User: The target is a LysR substrate-binding domain protein from Gammaproteobacteria, and the binder is a nanobody.

Target: MAQLDSGKLDCAILAQVKETDPFIVVPLFEEPMKLAIYEGHSWQGRDTIEMNELSGEKLLMLEDGHCLRDQAMGFCFQAGAKEDTHFRATSLETLRNMVAAGSGITLLPDLAVPHESCRDGICYLNCIHPEPKRTVVLVYRPGSPLRGRYEQLAEAIYNLMSSYYSNKAR

Starting nanobody: QVQLVESGGGLVQPGGSLRLSCVDSRSISGIILSNWYRQAPGKERELVAALLGDDHTMYADSVKGRFTISRDNAKNTVYLQMRDLKPEDTAVYYCNLIDLLLVSISPWGQGTQVTVSS

Predicted starting complex, target first:
Amino acid sequence: MAQLDSGKLDCAILAQVKETDPFIVVPLFEEPMKLAIYEGHSWQGRDTIEMNELSGEKLLMLEDGHCLRDQAMGFCFQAGAKEDTHFRATSLETLRNMVAAGSGITLLPDLAVPHESCRDGICYLNCIHPEPKRTVVLVYRPGSPLRGRYEQLAEAIYNLMSSYYSNKAR
Amino acid sequence: QVQLVESGGGLVQPGGSLRLSCVDSRSISGIILSNWYRQAPGKERELVAALLGDDHTMYADSVKGRFTISRDNAKNTVYLQMRDLKPEDTAVYYCNLIDLLLVSISPWGQGTQVTVSS
Repeated sequence: MAQLDSGKLDCAILAQVKETDPFIVVPLFEEPMKLAIYEGHSWQGRDTIEMNELSGEKLLMLEDGHCLRDQAMGFCFQAGAKEDTHFRATSLETLRNMVAAGSGITLLPDLAVPHESCRDGICYLNCIHPEPKRTVVLVYRPGSPLRGRYEQLAEAIYNLMSSYYSNKAR
Repeated sequence: QVQLVESGGGLVQPGGSLRLSCVDSRSISGIILSNWYRQAPGKERELVAALLGDDHTMYADSVKGRFTISRDNAKNTVYLQMRDLKPEDTAVYYCNLIDLLLVSISPWGQGTQVTVSS
């Protein structure tokens, strides 16, 4: 957002937060967040977990500056959970490795979750009541002469992701 | 600042083949949506091919069966293999890469010209 505000960027793709005013916002897709737990965790074998069951739990997070971190932190705090401040991952791969090693649990977007319910030492649970979701949007400056280009790009992304999620849903 | 470099265009006869390349030095691990667009003179830019990660593709009807999009993650390079080229494929081709997990997009590059004429 700062680079878009300063005029250094003409458009950006973001996970939508309240800070998108005054830009034009075009929705691209929405996806749920899943709870990632290590194999052998006491919740292994469940299909779902209620968000209020996370109350009092500590979750692993990415370092500051990651959009995914900000989203996961929001759901974490709403559920009454806290960040595990002993470990912050520098990348998504590091975060997965920490979960697989039994260092903690975390929230990941569905795009980061494999088709299998467990893979590579990590099991994934659907979160409910509420289902945590993120919305990814394209934003651009009002009055941009490239509006038509951005709207075509947004439509193409929307259609591709709709097709992807239709195929993933069984 | 992100820089995309498209290459591999050129002049080719109908029925010929070209492979376009797109390099983005800033791309890192994540779920990458890779796109190729083209723009013919006097026309709007159109999506030609898209690849989500390594397993979900979409092609414009006009290029299905002739074009193949792929990605080499080790080289941070996206390819568009074009076969059985036709005069209507003449355009400037642009690539675009989006990291859907970290939510970042490359700016448009200069593109690479493909000209199909006898």

What is the site like?

Reply: It is largely hydrophobic. The nanobody's CDR3 lies against target strands carrying I13, F29 and R134, while CDR2 and the framework meet a helical stretch from R149 to Y164. Numbering is sequential along each chain. All structures and binding changes here are computed predictions, not observations.

User: Is L100P with S104L harmful or helpful?

Reply: Harmful, the prediction says. The binder's L100 packs against target F29, L111 and M161, and its backbone hydrogen-bonds to R134; S104 only grazes I13. Proline could restrict that backbone, but the mutant has no reliable pose to check.

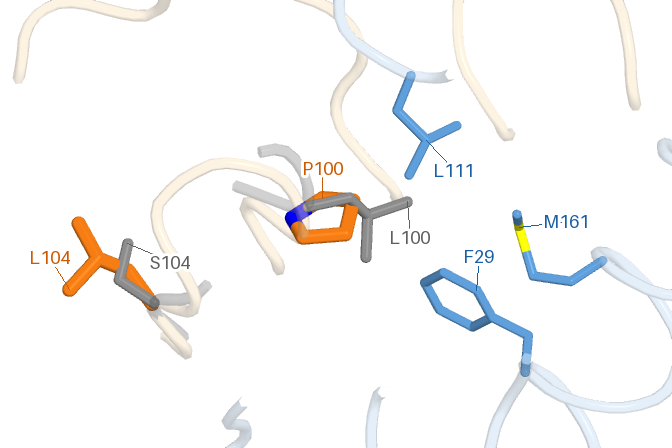
L100P and S104L near target F29, L111 and M161, with old side chains gray, new ones orange and target residues blue. The close-ups each come from a single predicted structure, whose polar contacts are dashed; the text counts only contacts that most of the models share.

User: Does L100R with V103I cost us any binding?

Reply: Yes, predicted binding falls, and the placement is uncertain. Arginine brings charge to L100's greasy surroundings, near target R134. That seems more disruptive than slightly enlarging V103, which rests on target I13 and L14.

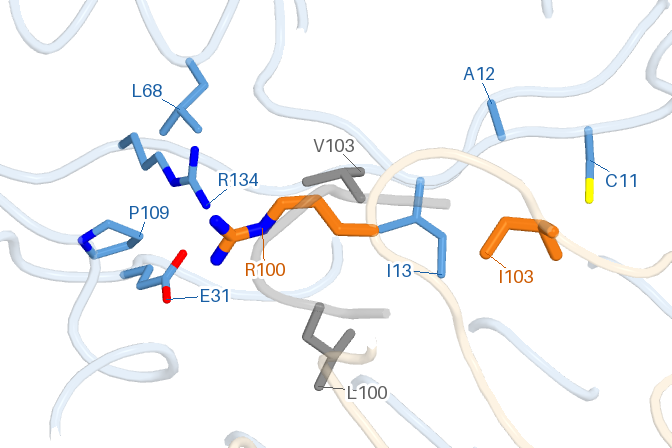
L100R and V103I near target I13, E31 and R134.

User: Does A50D with H56R improve affinity?

Reply: No, predicted affinity drops. In CDR2, A50 touches target L160, while H56 lies against Y164 and hydrogen-bonds to S163. Charges may suit this surface poorly, though no dependable pose emerges.

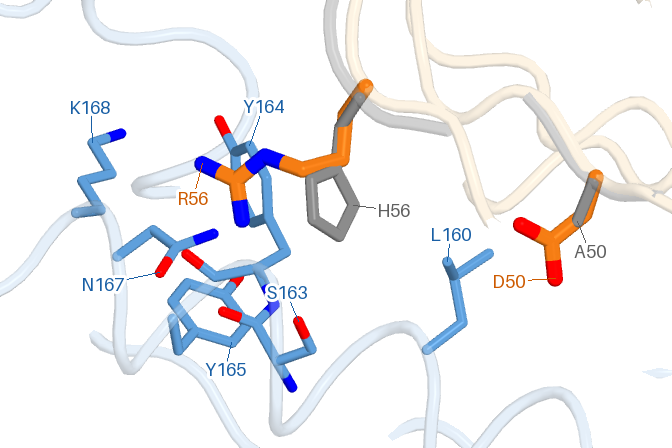
A50D and H56R, overlaid on the earlier pose, near target L160, S163 and Y164.

User: Does H56M with L100E favour binding or disfavour it?

Reply: The model disfavours it and cannot settle on a pose. Methionine gives up histidine's hydrogen-bonding ring, and glutamate puts charge beside target F29 and M161. Either could hurt.

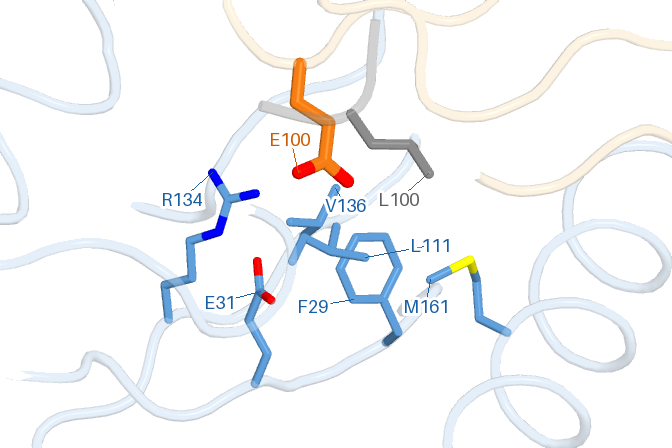
L100E, overlaid on the earlier pose, near target F29, R134 and M161.

User: Is M58F with N96T harmful or helpful?

Reply: Neither, as modelled. F58 only brushes target L160, where methionine packs, and T96 loses a faint touch on L153. These contacts seem dispensable, and the starting design remains the current lead.

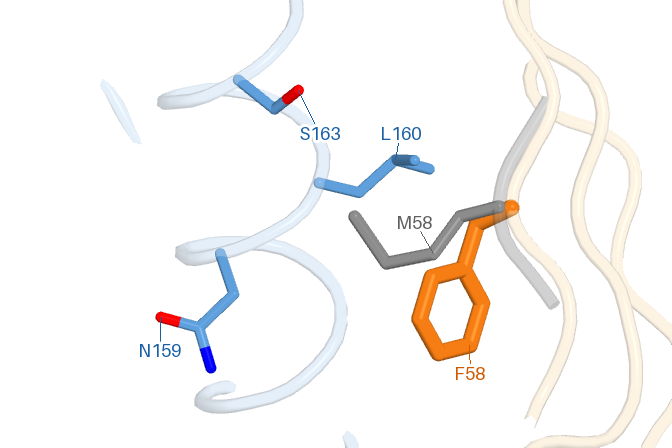
M58F near target N159, L160 and S163.

User: Do A50P, V103Q and I105L together cost anything?

Reply: No, predicted binding holds. P50 still meets target L160, and L105 keeps I13 but loses A12. Q103 moves off I13 and hydrogen-bonds to A15's backbone, perhaps offsetting losses such as the binder's L100 bond to R134. Nothing is carried forward.

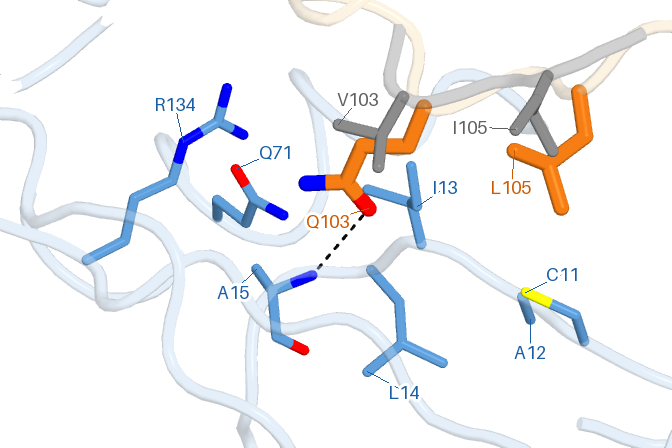
V103Q and I105L near target I13, L14 and A15.

User: Does L33E with L52M improve affinity?

Reply: No, computed affinity is steady. In CDR1, E33 gives up leucine's close packing on target I157 and L160, while CDR2's M52 adds L160 to M161 and Y164. The pose shifts, possibly accommodating the charge. The current lead stays.

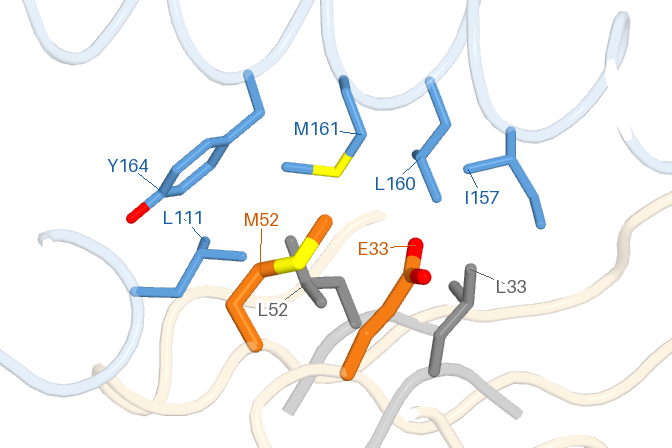
L33E and L52M near target I157, L160, M161 and Y164.

User: Does L33P with I105L favour binding?

Reply: It disfavours predicted binding, leaving no trustworthy pose. I105L was tolerated in an earlier mutant, so suspicion falls on proline, which may distort CDR1 where it meets target I157 and L160.

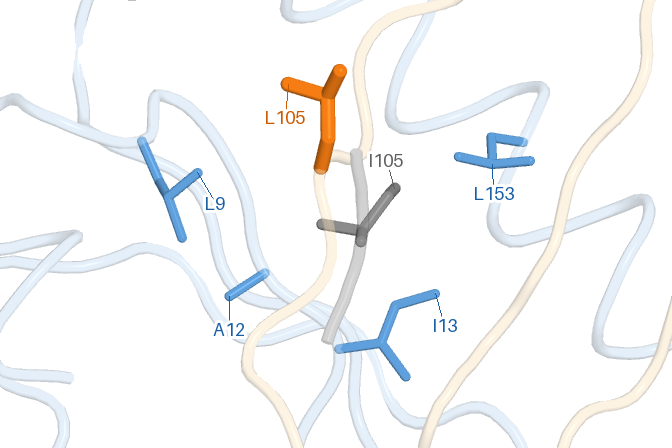
I105L near target A12, I13 and L153.

User: Is H56F with V103L harmful or helpful?

Reply: Helpful, by the prediction, and this becomes the current lead. F56 loses the hydrogen bond to target S163 but spreads onto L160 and N167. L103 keeps I13 and L14 and also reaches A15 and V136. Both plausibly cover more nonpolar surface.

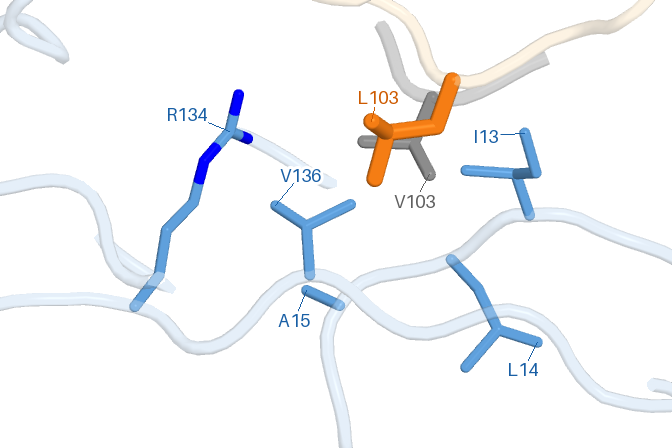
V103L near target I13, L14, A15 and V136.

User: Does I98K with L101F cost us binding?

Reply: Yes, the predicted loss is large, with no credible pose. In CDR3, I98 sits against target I13 and I157, and L101 against L92, P109 and A112. Burying lysine between isoleucines is probably costly, but this mutant cannot separate that from the added ring.

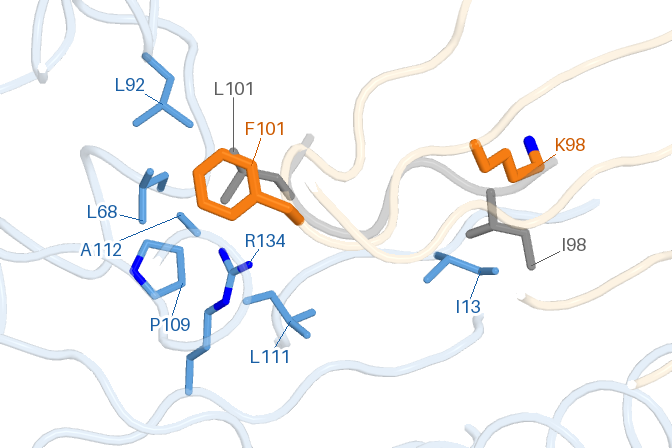
I98K and L101F near target I13, L92, P109 and A112.

User: Does I31V with L101I improve affinity?

Reply: Yes, modelled affinity improves, and both join the current lead. CDR1's V31 keeps its contact with target L111. I101 retains leucine's partners, adds L111 and makes a backbone hydrogen bond to R134, suggesting a better-seated loop.

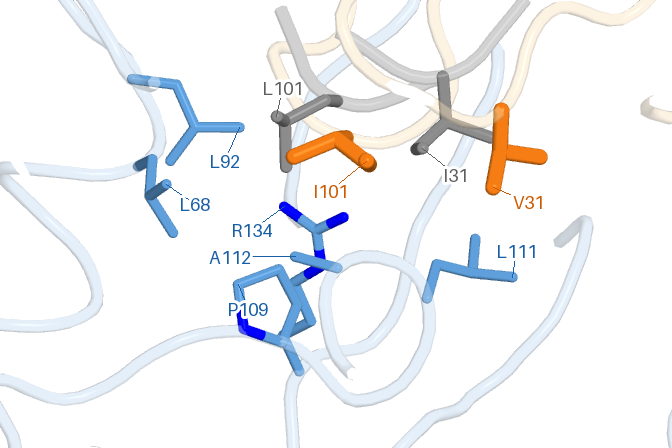
I31V and L101I near target L92, L111 and R134.

User: Does L100V with I101Y favour binding or disfavour it?

Reply: It strongly disfavours it in the model. The shorter V100 trades target F29 and M161 for L111. Y101 reaches L62, L68 and L108 but loses the backbone bond to R134. Lost packing or a hydroxyl buried among leucines could be responsible.

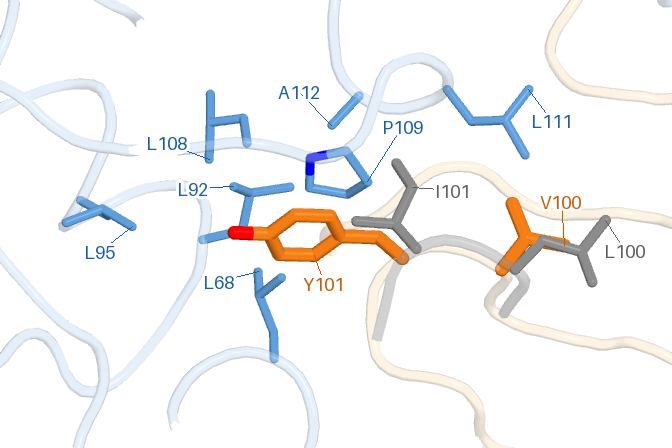
L100V and I101Y near target L68, L92, L108 and L111.

User: Are L51N, M58K and I105L harmful or helpful together?

Reply: Helpful, according to the calculation, giving a new current lead. L105 packs on target I13 and L153, which isoleucine only skims in the previous lead. K58 keeps L160, presumably through its carbon chain, and position 51 has no steady contact either way. The framework's R45 gains a backbone bond to target Q152. No single mutation can be credited.

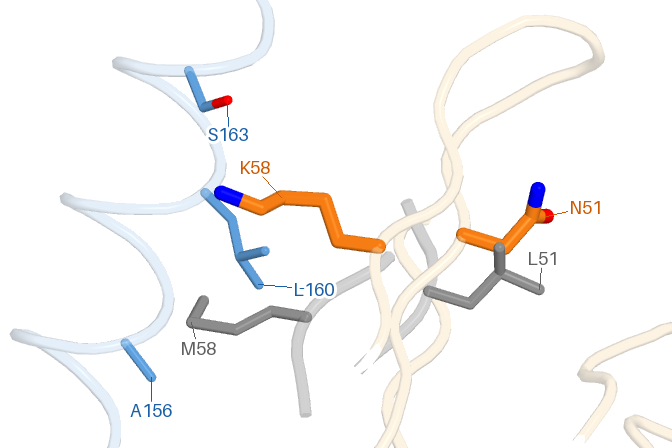
L51N and M58K near target A156, L160 and S163.

User: Does L52F with F56M cost anything?

Reply: Yes, a great deal of predicted binding. F52 adds target L111, but M56 loses L160, as do the binder's A50 and K58. CDR2 seems to lift off that leucine, perhaps from crowding at 52 or the missing ring at 56.

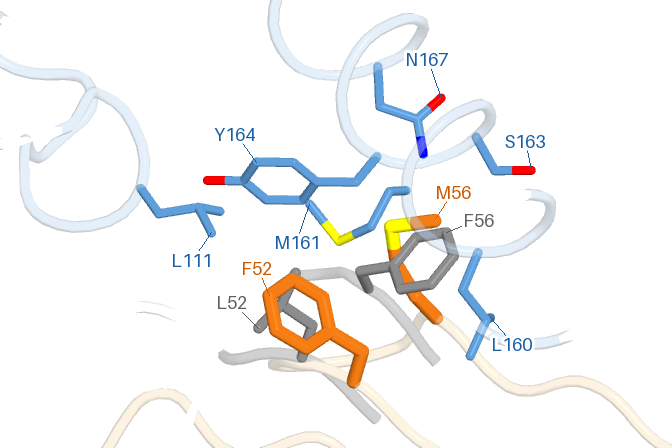
L52F and F56M near target L111, L160 and Y164.

User: Does D55H with I101F improve affinity?

Reply: Yes, predicted affinity rises, and both enter the current lead. Where D55 hardly reaches target Y164, H55 packs on it and L111, hydrogen-bonding to Y164 and L111's backbone. F101 extends to L62, L68 and L108 while keeping the R134 bond. A ring can evidently fit here, which points to I98K in the earlier mutant with F101, although the background differs.

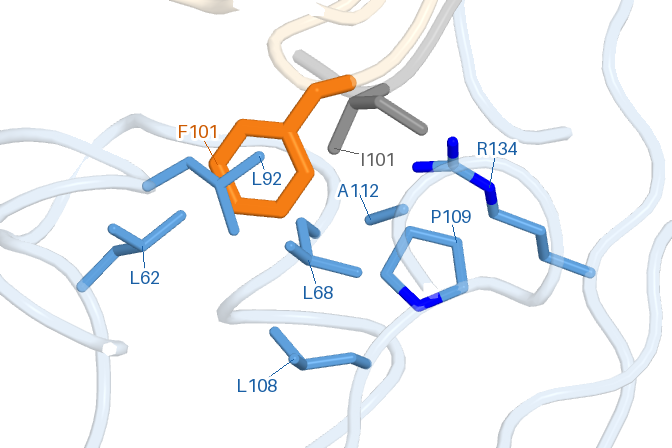
I101F near target L62, L68, L108 and R134.

User: Does L33I with L102P favour binding?

Reply: The prediction leans neither way. I33 trades target I157 for L160 and M161, P102 trades H66 for D64, and the binder's H55 loses L111. The exchanges seem to balance, so the current lead stays.

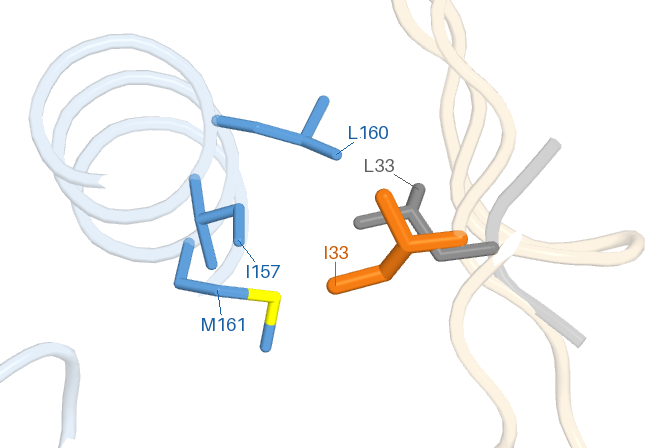
L33I near target I157, L160 and M161.

User: Which design is best overall?

Reply: The one carrying I31V, L51N, D55H, H56F, M58K, L101F, V103L and I105L. Its predicted binding is far better than the start's, with moderate confidence in the interface.

Final nanobody: QVQLVESGGGLVQPGGSLRLSCVDSRSISGVILSNWYRQAPGKERELVAANLGDHFTKYADSVKGRFTISRDNAKNTVYLQMRDLKPEDTAVYYCNLIDLFLLSLSPWGQGTQVTVSS

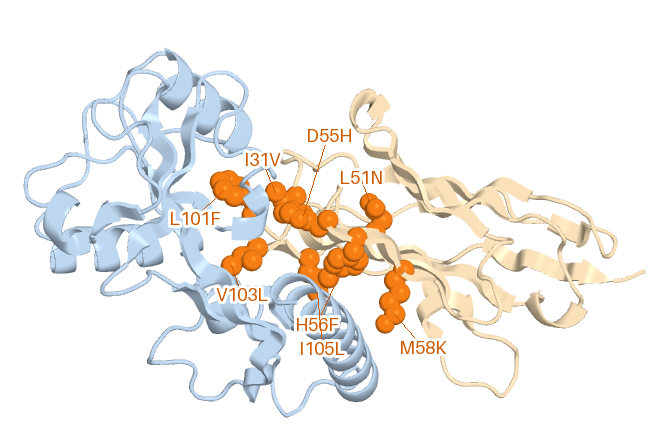
The final complex, with the target pale blue, the binder pale orange and mutated side chains as orange spheres.

User: What does this target want from a binder?

Reply: The predictions favour a hydrophobic CDR3: isoleucine at 98 against target I13 and I157, leucine at 100 against F29, phenylalanine at 101 among L62, L68, L92 and L108, and leucines at 103 and 105 beside I13. The backbone at 100 and 101 hydrogen-bonds to target R134.

In CDR2, they favour leucine at 52, a hydrogen-bonding histidine at 55 between target L111 and Y164, and phenylalanine at 56 over L160. Positions 58 and 102 appear more forgiving.

They argue against replacing L100, charge at 98, tyrosine at 101, proline at 33, and methionine or arginine at 56. Each was changed alongside another position, so these cautions remain inferences.